The target is a bacterial protein of the YdeI/OmpD-associated family; the sequence shown may be just one domain of it. The binder is a nanobody. Everything here about structure and binding comes from computer prediction, and nothing has been measured at the bench.

Target sequence: MGKTGSKLKRERQPMPAFVEKALRKSDLFADYRSRPEYQQNDYLGWINQAKKQETKEKRLQQMLEELEKGGVYMKMSHPASAKQ
Starting nanobody: QVQLQESGGGLVQAGGSLRLSCAVSGIFDDSTMVYWYRQAPGKQRELVAIILLSGSTLYADSAKGRFTISRDNTKNTVYLQMDNLKPEDTAVYYCNAQREDDDYWGQGTQVTVSS

Predicted complex (target, then binder):
């Protein structure tokens, strides 16, 4: 029932190629993977939910900025996610 | 077409409580992210609380322990319960819903906390 239960509420979001490319280009892929699983999935769901590429890019840019700064999630202070 | 309308604001003495409501007409489901913002005179609008896609809630440091965001999908309503209010909580409070590319705002409700 593990992943089946997750599929009933929240499915794991795929990472689009443009998101992966941006994370690697910015050297932030490790920072992304160090985030709690819900944050990783929520970021992707948020980006993927948008229909317009302009909206997707705006949301991607916010994610990258928050990963770069550390300790911030969705514009809120999140000390547990501070960078090392 | 989604429309938001806030209610429940008013004048309250410090230490008091208010419950804000945000009625949503239109699509409102688990894919809708919901936010409360506030803006005091002469200040930038600040984010106060979020319900994330995961259902988790986040709060600004100024609101933690005092404010609670919640939603009732069966009533198409978002709430902000505000306890132990302080004069610095005085602001216009806005609900915001975001779904797909769309970003919907209410007109705001005034909260005034007297000392």
């Amino acid at each position: 029932m593990g992943k089946t239960g997750s599929k009933l509420k929240r499915e794991r979001q795929p990472m689009p190629a443009f998101v992966e490319k941006a994370l690697r280009k910015s050297d932030l892929f490790a920072d992304y993977r160090s985030r709690p699983e819900y944050q990783q999935n929520d970021y992707l769901g948020w980006i993927n939910q948008a229909k317009k590429q302009e909206t997707k890019e705006k949301r991607l840019q916010q994610m990258l900025e928050e990963l770069e700064k550390g300790g911030v999630y969705m514009k809120m202070s999140h000390p547990a996610s501070a960078k090392q | 077409q989604v429309q938001l309308q806030e209610s429940g604001g008013g004048l309250v003495q410090a230490g008091g409580s208010l419950r804000l409501s945000c009625a949503v007409s239109g699509i409102f489901d688990d894919s809708t992210m919901v936010y409360w913002y506030r803006q005091a005179p002469g200040k930038q609008r600040e984010l106060v609380a979020i319900i994330l896609l995961s259902g988790s809630t986040l709060y600004a440091d100024s609101a933690k322990g005092r404010f609670t965001i919640s939603r009732d999908n069966t009533k198409n309503t978002v709430y902000l319960q505000m306890d132990n209010l302080k004069p610095e909580d005085t602001a216009v409070y806005y609900c915001n819903a975001q779904r797909e590319d769309d970003d919907y705002w209410g007109q705001g409700t005034q909260v005034t906390v007297s000392s």

Residues are numbered sequentially along each chain shown, not by an antibody scheme.

The site on the target combines helical residues, including Y38, D42, W46, Q49, T55 and R59, with two loop stretches: A50 to K52 and Y73 to H78. R10, in another loop, lies nearby. The surface thus offers aromatic rings, a greasy patch around M74 and M76, one acid (D42) and several positive charges. The nanobody meets it with all three of its binding loops, CDR1, CDR2 and CDR3. Each variant below is compared with the current lead, which at first is the starting nanobody.

## Variant 1: M33W + E100D

In CDR1, M33 becomes tryptophan; in CDR3, E100 becomes aspartate, one carbon shorter. Does the larger ring help beside the target's W46?

Result: Predicted binding is far weaker, and the lead stays as it is. M33 rests against W46, while W33 also touches D42 and M74. Position 100 keeps its backbone H-bonds to Q49 and R59 and its contact with K51. The contacts look no poorer, so they don't explain the drop; tryptophan's bulk may be a poor fit, but the pair is not separated.

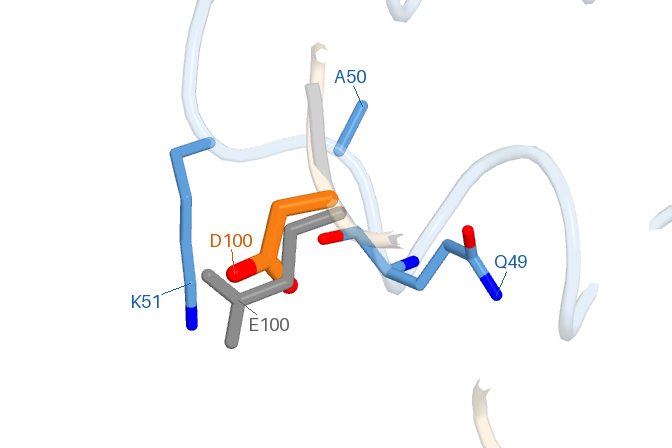
Close-up of E100D, with the old side chain in gray, the new one in orange and the target's Q49, A50 and K51 in blue. The close-ups each come from a single predicted structure, whose polar contacts are dashed; some don't hold up in repeat predictions, and the text doesn't count them.

## Variant 2: L52S + L58Y

Both mutations are in CDR2, where L52 lies against the target's Y73 and M74, and L58 against Y73. What happens when one leucine turns small and polar and the other aromatic?

Result: Weaker predicted binding, so neither mutation is kept. S52 gives up both greasy contacts for an H-bond to D42. Y58 holds on to Y73 and adds Y38. A likely reason is that one polar contact does not repay the lost hydrophobic ones, though the two mutations are not tested apart.

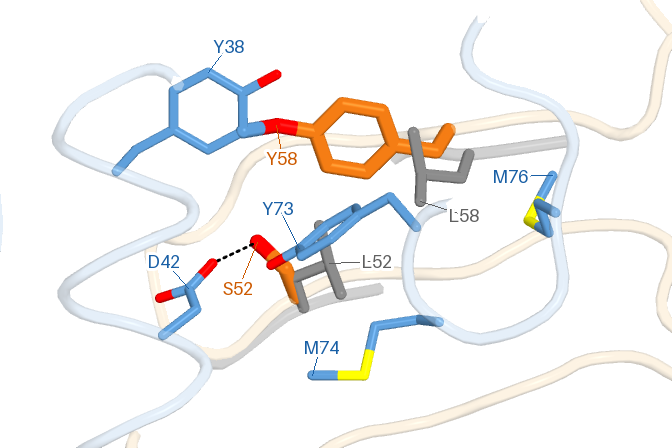
Close-up of L52S and L58Y, with the target's Y38, D42, Y73, M74 and M76.

## Variant 3: L53R

L53, in CDR2, sits against the target's G45 and W46. Can a long, positively charged side chain take its place?

Result: The model predicts weaker binding, and L53 stays. R53 still touches G45 but loses W46, and the neighboring S54 loses its backbone H-bond to D42. Arginine's charge probably suits this spot beside W46 less well than an oily side chain, and the target's own R10 is close by.

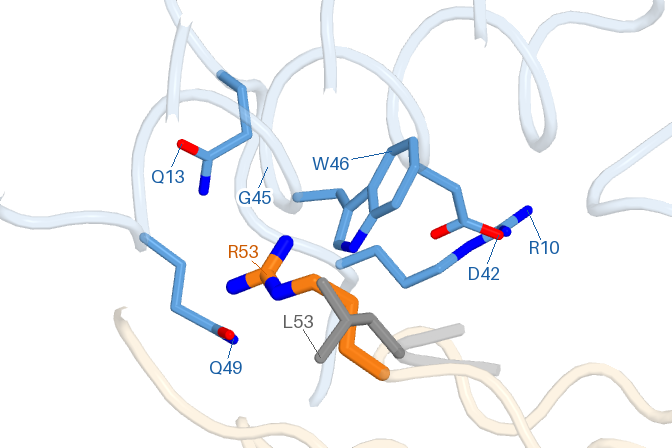
Close-up of L53R, with the target's R10, Q13, D42, G45, W46 and Q49.

## Variant 4: D101G

D101, in CDR3, touches the target's A50, K51 and K52. Its side chain also H-bonds to T55 and to the backbone of K51 and K52. What if that side chain is removed?

Result: Predicted binding is weaker, so D101 remains in the lead. G101 makes only slight contact with T55 and R59. Backbone H-bonds from S31 to Q49 and from S54 to D42 vanish too. The inference is simple: glycine has no side chain to supply the acid's H-bonds or its negative charge near two lysines.

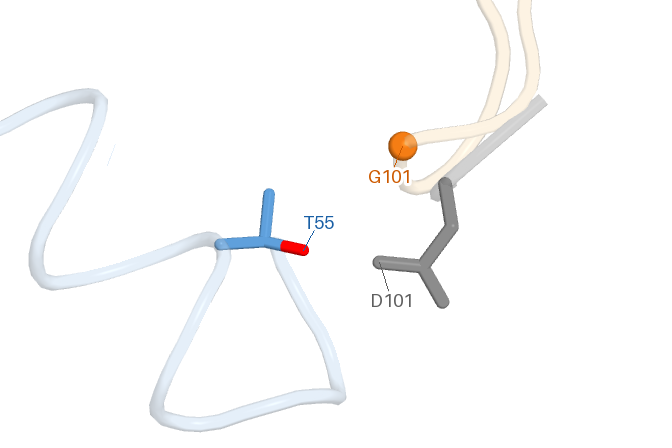
Close-up of D101G, with the old binder laid onto the new pose and the target's T55 shown.

## Variant 5: Q98E + E100A

These CDR3 mutations add an acid at position 98 and remove one at position 100. Does the exchange pay?

Result: Predicted binding is about the same, and the lead does not change. E98 keeps the H-bond that Q98 makes to the target's W46 and gains a salt bridge with R59. A100 keeps the backbone H-bonds to Q49 and R59 but drops the contact with K51. A gain at one position may offset a loss at the other, which this pairing cannot prove.

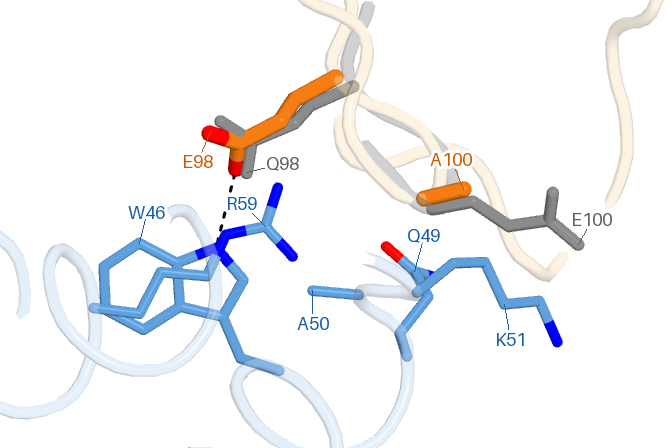
Close-up of Q98E and E100A, with the target's W46, Q49, A50, K51 and R59.

## Variant 6: Q98R

The same CDR3 position now receives a positive charge in place of neutral glutamine. How does the target's surface respond?

Result: Binding is predicted to be weaker, and Q98 is retained. The H-bond to W46 disappears, leaving R98 with only a slight touch on Q49. L52 picks up a contact with Y38, evidently too little to compensate. Repulsion from the target's nearby R59 is a plausible cause.

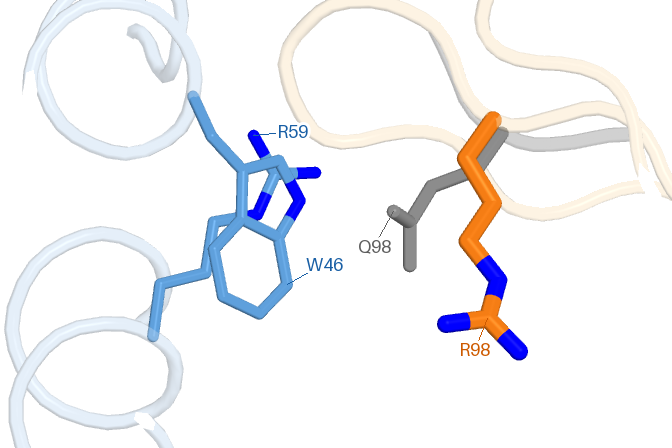
Close-up of Q98R, with the target's W46 and R59.

## Variant 7: S31K + Q98E

Here Q98E comes with a CDR1 mutation, S31K. S31 gives the target's Q49 a backbone H-bond. Does a lysine there do harm, given that K51 is close?

Result: Predicted binding is stronger, and both mutations are carried forward. K31 keeps the backbone H-bond, despite sitting near the like-charged K51. E98 keeps the H-bond to W46, packs against that ring and forms a salt bridge with R59. Opposite charges at 98 and R59 probably help, but the share due to S31K is unknown.

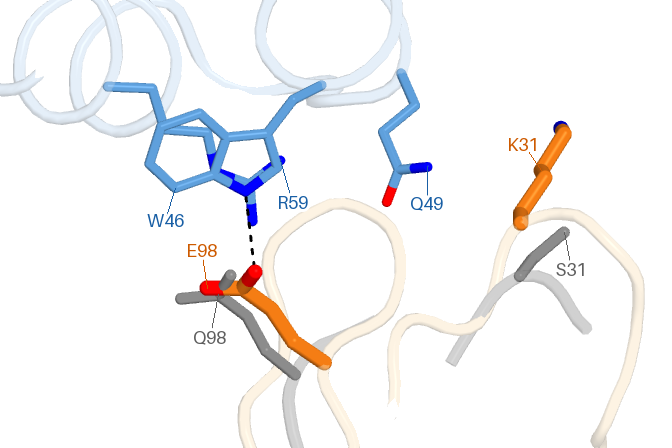
Close-up of S31K and Q98E, with the target's W46, Q49 and R59.

## Variant 8: L58M

L58, in CDR2, touches the target's Y73. Would methionine, also hydrophobic but more flexible, reach further?

Result: It does reach further, but predicted binding is essentially unchanged and the lead keeps L58. M58 touches M76 and H78 as well as Y73. Swapping one oily side chain for another of similar size may simply leave the balance where it was.

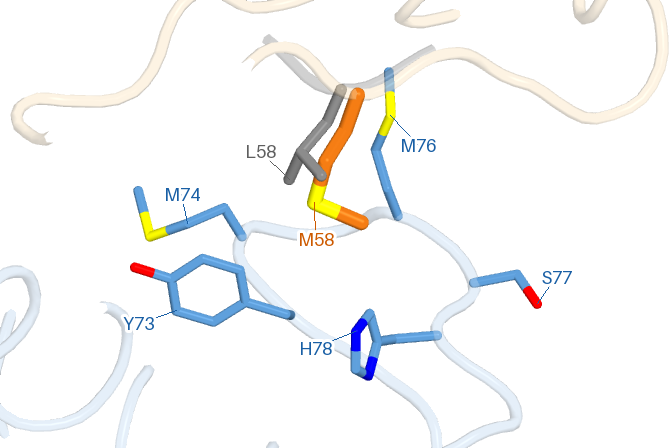
Close-up of L58M, with the target's Y73, M74, M76, S77 and H78.

## Variant 9: L53G + D101S

This variant trims two loops at once. In the current lead, L53 packs on the target's G45 and W46 and makes a backbone H-bond to R10; D101 holds K51, K52 and T55. Can the interface spare both side chains?

Result: Predicted binding is far weaker, and both mutations are dropped. The model gives no reliable pose, so no new contacts can be read. Losing an oily side chain and an acid together is a reasonable explanation, without showing which matters more.

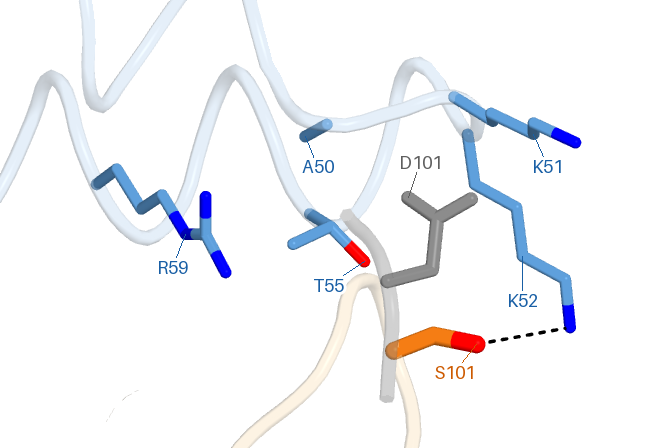
Close-up of D101S, with the target's A50, K51, K52, T55 and R59.

## Variant 10: D29S + Y59W

Both residues lie at the margin: D29, in CDR1, has no steady contact with the target, and Y59, in CDR2, only grazes M76. Do changes here matter?

Result: They do, with weaker predicted binding, and the lead is kept. S29 still has no steady contact and W59 still only grazes M76. K31 is no longer close to K51, which should not hurt. The contacts leave this result unexplained.

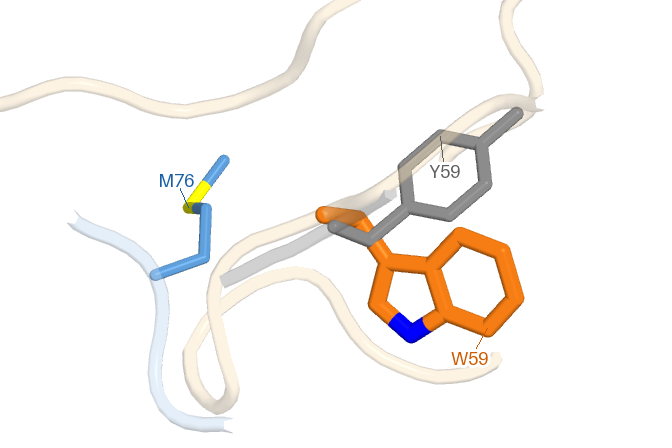
Close-up of Y59W, with the target's M76.

## Variant 11: R99N + D101Y

In CDR3, R99 lightly touches the target's Q49, and D101 holds the lysine loop. What if D101 becomes a large aromatic residue while R99 becomes asparagine?

Result: Predicted binding is about the same, so the lead stands. Y101 keeps only K51, losing the H-bonds to T55 and to the backbone of K51 and K52. N99 gains a backbone H-bond to R59, and M33, L53 and E100 shift onto new neighbors. These gains may offset the loss, so the acid at 101 is not strictly required in every context.

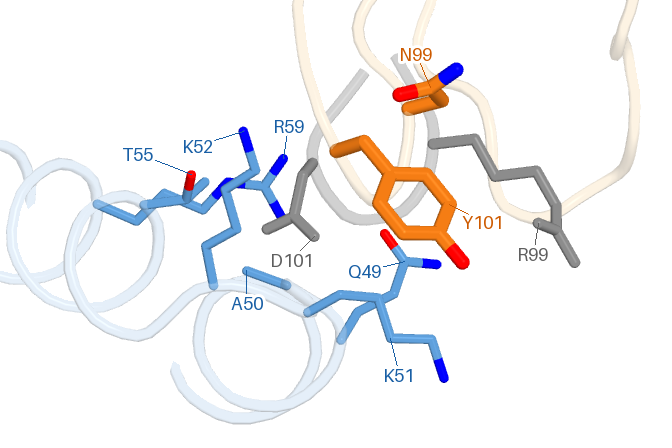
Close-up of R99N and D101Y, with the target's Q49, A50, K51, K52, T55 and R59.

## Variant 12: S54K + S56L

S54, in CDR2, H-bonds to the target's D42 through both backbone and side chain; S56 just brushes Y38. Can larger side chains, one charged and one oily, fit here?

Result: Far weaker binding is predicted, and both serines stay. The variant has no dependable pose, so its contacts cannot be judged. Size may be the problem at 54, where a small polar residue is replaced by a long one, but S56L could also contribute.

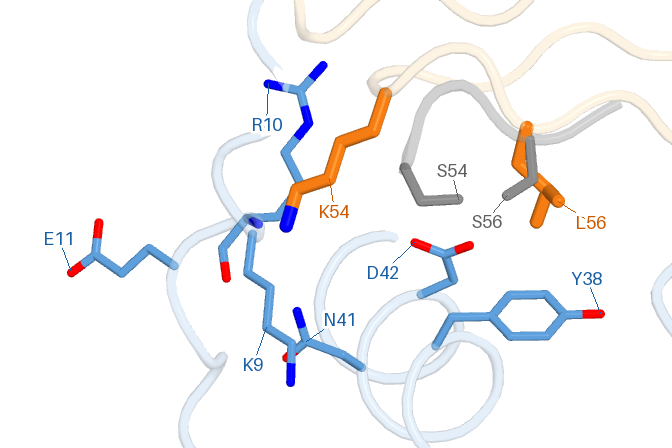
Close-up of S54K and S56L, with the variant laid onto the earlier design's pose and the target's K9, R10, E11, Y38, N41 and D42.

## Variant 13: M33I

Position 33, in CDR1, returns with a compact, branched side chain in place of methionine. Is that enough to matter against the target's W46?

Result: Yes: predicted binding is stronger, and M33I joins the lead. I33 packs on W46 just as M33 does, so the contact list does not account for the gain. A stiffer side chain that stays oily may suit the spot better.

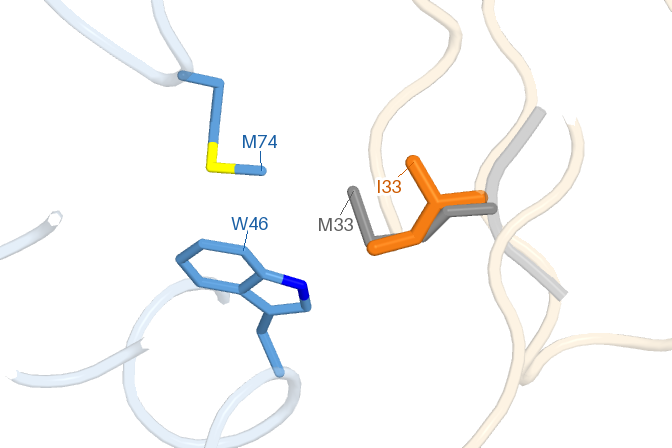
Close-up of M33I, with the target's W46 and M74.

## Variant 14: L53D + S54G

Two neighbors in CDR2 change: oily L53 becomes an acid, and S54 loses its side chain. Could an acid profit from the target's R10?

Result: Predicted binding is weaker, and neither mutation is adopted. D53 makes a backbone H-bond to R10 but leaves G45 and W46. G54 loses both H-bonds to D42. I33 and E98 also stop packing on W46. An acid is a poor substitute for leucine's oily contact, though the loss at 54 may weigh as much.

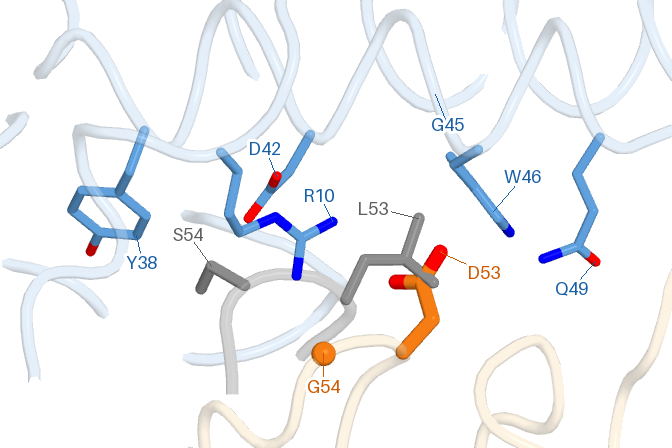
Close-up of L53D and S54G, with the target's R10, Y38, D42, G45, W46 and Q49.

## Variant 15: L52H + D101Y

D101Y reappears, now with a CDR2 mutation. In the lead, L52 packs on the target's Y38, Y73 and M74. Does histidine serve there?

Result: Predicted binding is far weaker, and the lead is unchanged. Again the pose is too uncertain to read. Histidine is more polar than leucine, which may cost contact with this greasy patch; losing the acid at 101 may add to the damage.

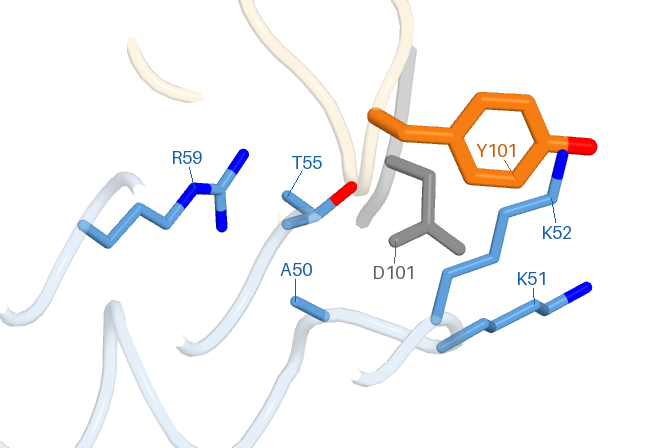
Close-up of D101Y, with the target's A50, K51, K52, T55 and R59.

## Variant 16: L52V + S56H

Still in CDR2, L52 is trimmed to valine, while S56, without steady contact in the lead, becomes histidine. What does the pair do around the target's Y38?

Result: Stronger binding is predicted, and both mutations enter the lead. V52 keeps Y38 and Y73 but gives up M74. H56 now packs on Y38. Contact between two aromatic rings is a likely benefit, yet the mutations are not tested singly.

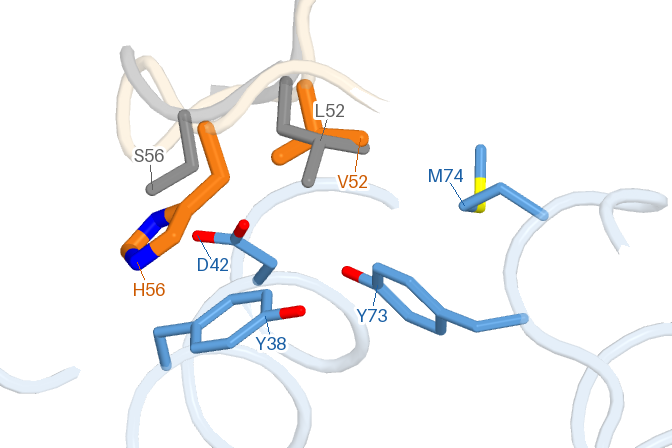
Close-up of L52V and S56H, with the target's Y38, D42, Y73 and M74.

## Variant 17: Y35W + V52Y

Y35, in CDR1, hardly meets the target's M74; V52, in CDR2, packs on Y38 and Y73. Do two larger aromatic residues improve the fit?

Result: Predicted binding is far weaker, and both mutations are discarded. On paper the contacts grow: W35 packs on M74 and K75, and Y52 adds M74 and an H-bond to the backbone of Y73. Elsewhere, I50 loses M74 and E98 stops packing on W46. Excess bulk is a possible cause, but the contacts alone do not predict so large a drop.

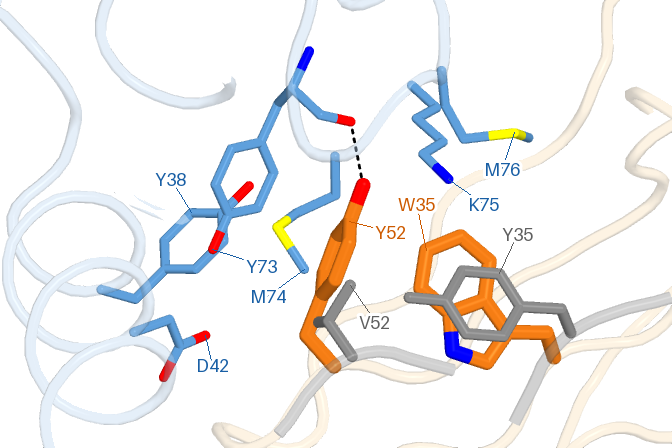
Close-up of Y35W and V52Y, with the target's Y38, D42, Y73, M74, K75 and M76.

## Variant 18: L53V + S54W

L53 packs on the target's G45 and W46, and S54 H-bonds to D42 while touching Y38. Can a smaller oily residue and a large aromatic one do better?

Result: Predicted binding is weaker, and the lead holds. V53 keeps W46 and gains D42 but leaves G45. W54 spreads over R10, Q13, D42 and G45, yet both H-bonds to D42 are gone. Trading a small polar side chain for a bulky one probably costs more than it gives, though L53V may contribute.

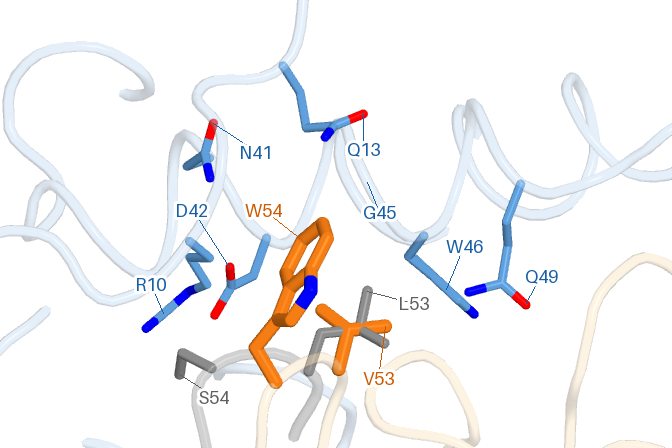
Close-up of L53V and S54W, with the target's R10, Q13, N41, D42, G45, W46 and Q49.

## The best design and what the target wants

The best design carries S31K, M33I, L52V, S56H and Q98E, and its predicted binding is far stronger than that of the starting nanobody.

Best nanobody: QVQLQESGGGLVQAGGSLRLSCAVSGIFDDKTIVYWYRQAPGKQRELVAIIVLSGHTLYADSAKGRFTISRDNTKNTVYLQMDNLKPEDTAVYYCNAEREDDDYWGQGTQVTVSS

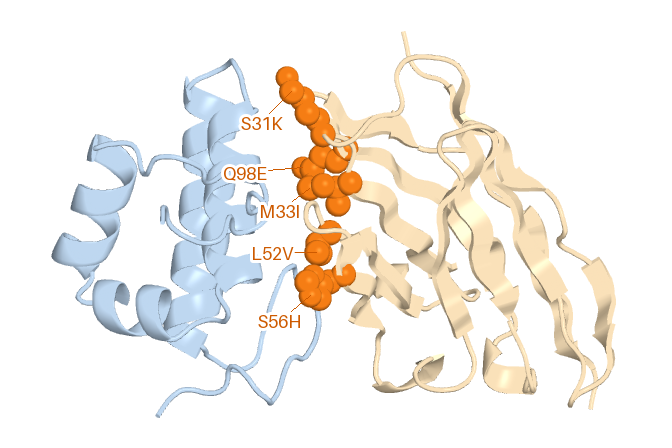
The whole complex, with the target in pale blue, the binder in pale orange and the side chains that differ from the start as orange spheres.

The predictions favor a binder that matches each part of this surface in kind. Against the target's W46, they favor compact, oily side chains: isoleucine at 33 and leucine at 53. Arginine at 53 is worse on its own, and glycine, aspartate and valine there all appear in weaker pairs.

Beside Y38 and Y73, position 52 seems to want a modest hydrophobic residue. Serine, histidine and tyrosine all occur in weaker variants, while valine occurs in a stronger one, together with histidine at 56. Position 58 accepts leucine or methionine equally. At 54, small, polar serine H-bonds to D42, and every variant that replaces it is weaker, always alongside a second mutation.

Near the target's R59, K51 and K52, negative charge is favored. Glutamate at 98 pairs with R59, whereas arginine there is worse. Aspartate at 101 is the safest choice: glycine alone weakens binding, although tyrosine is tolerated alongside R99N. The backbone at 100 H-bonds to Q49 and R59 even when its side chain changes.

The main things to avoid are added positive charge at 53 or 98, and bulk added merely to gain contacts. Several variants touch more of the target and are still predicted to bind less well.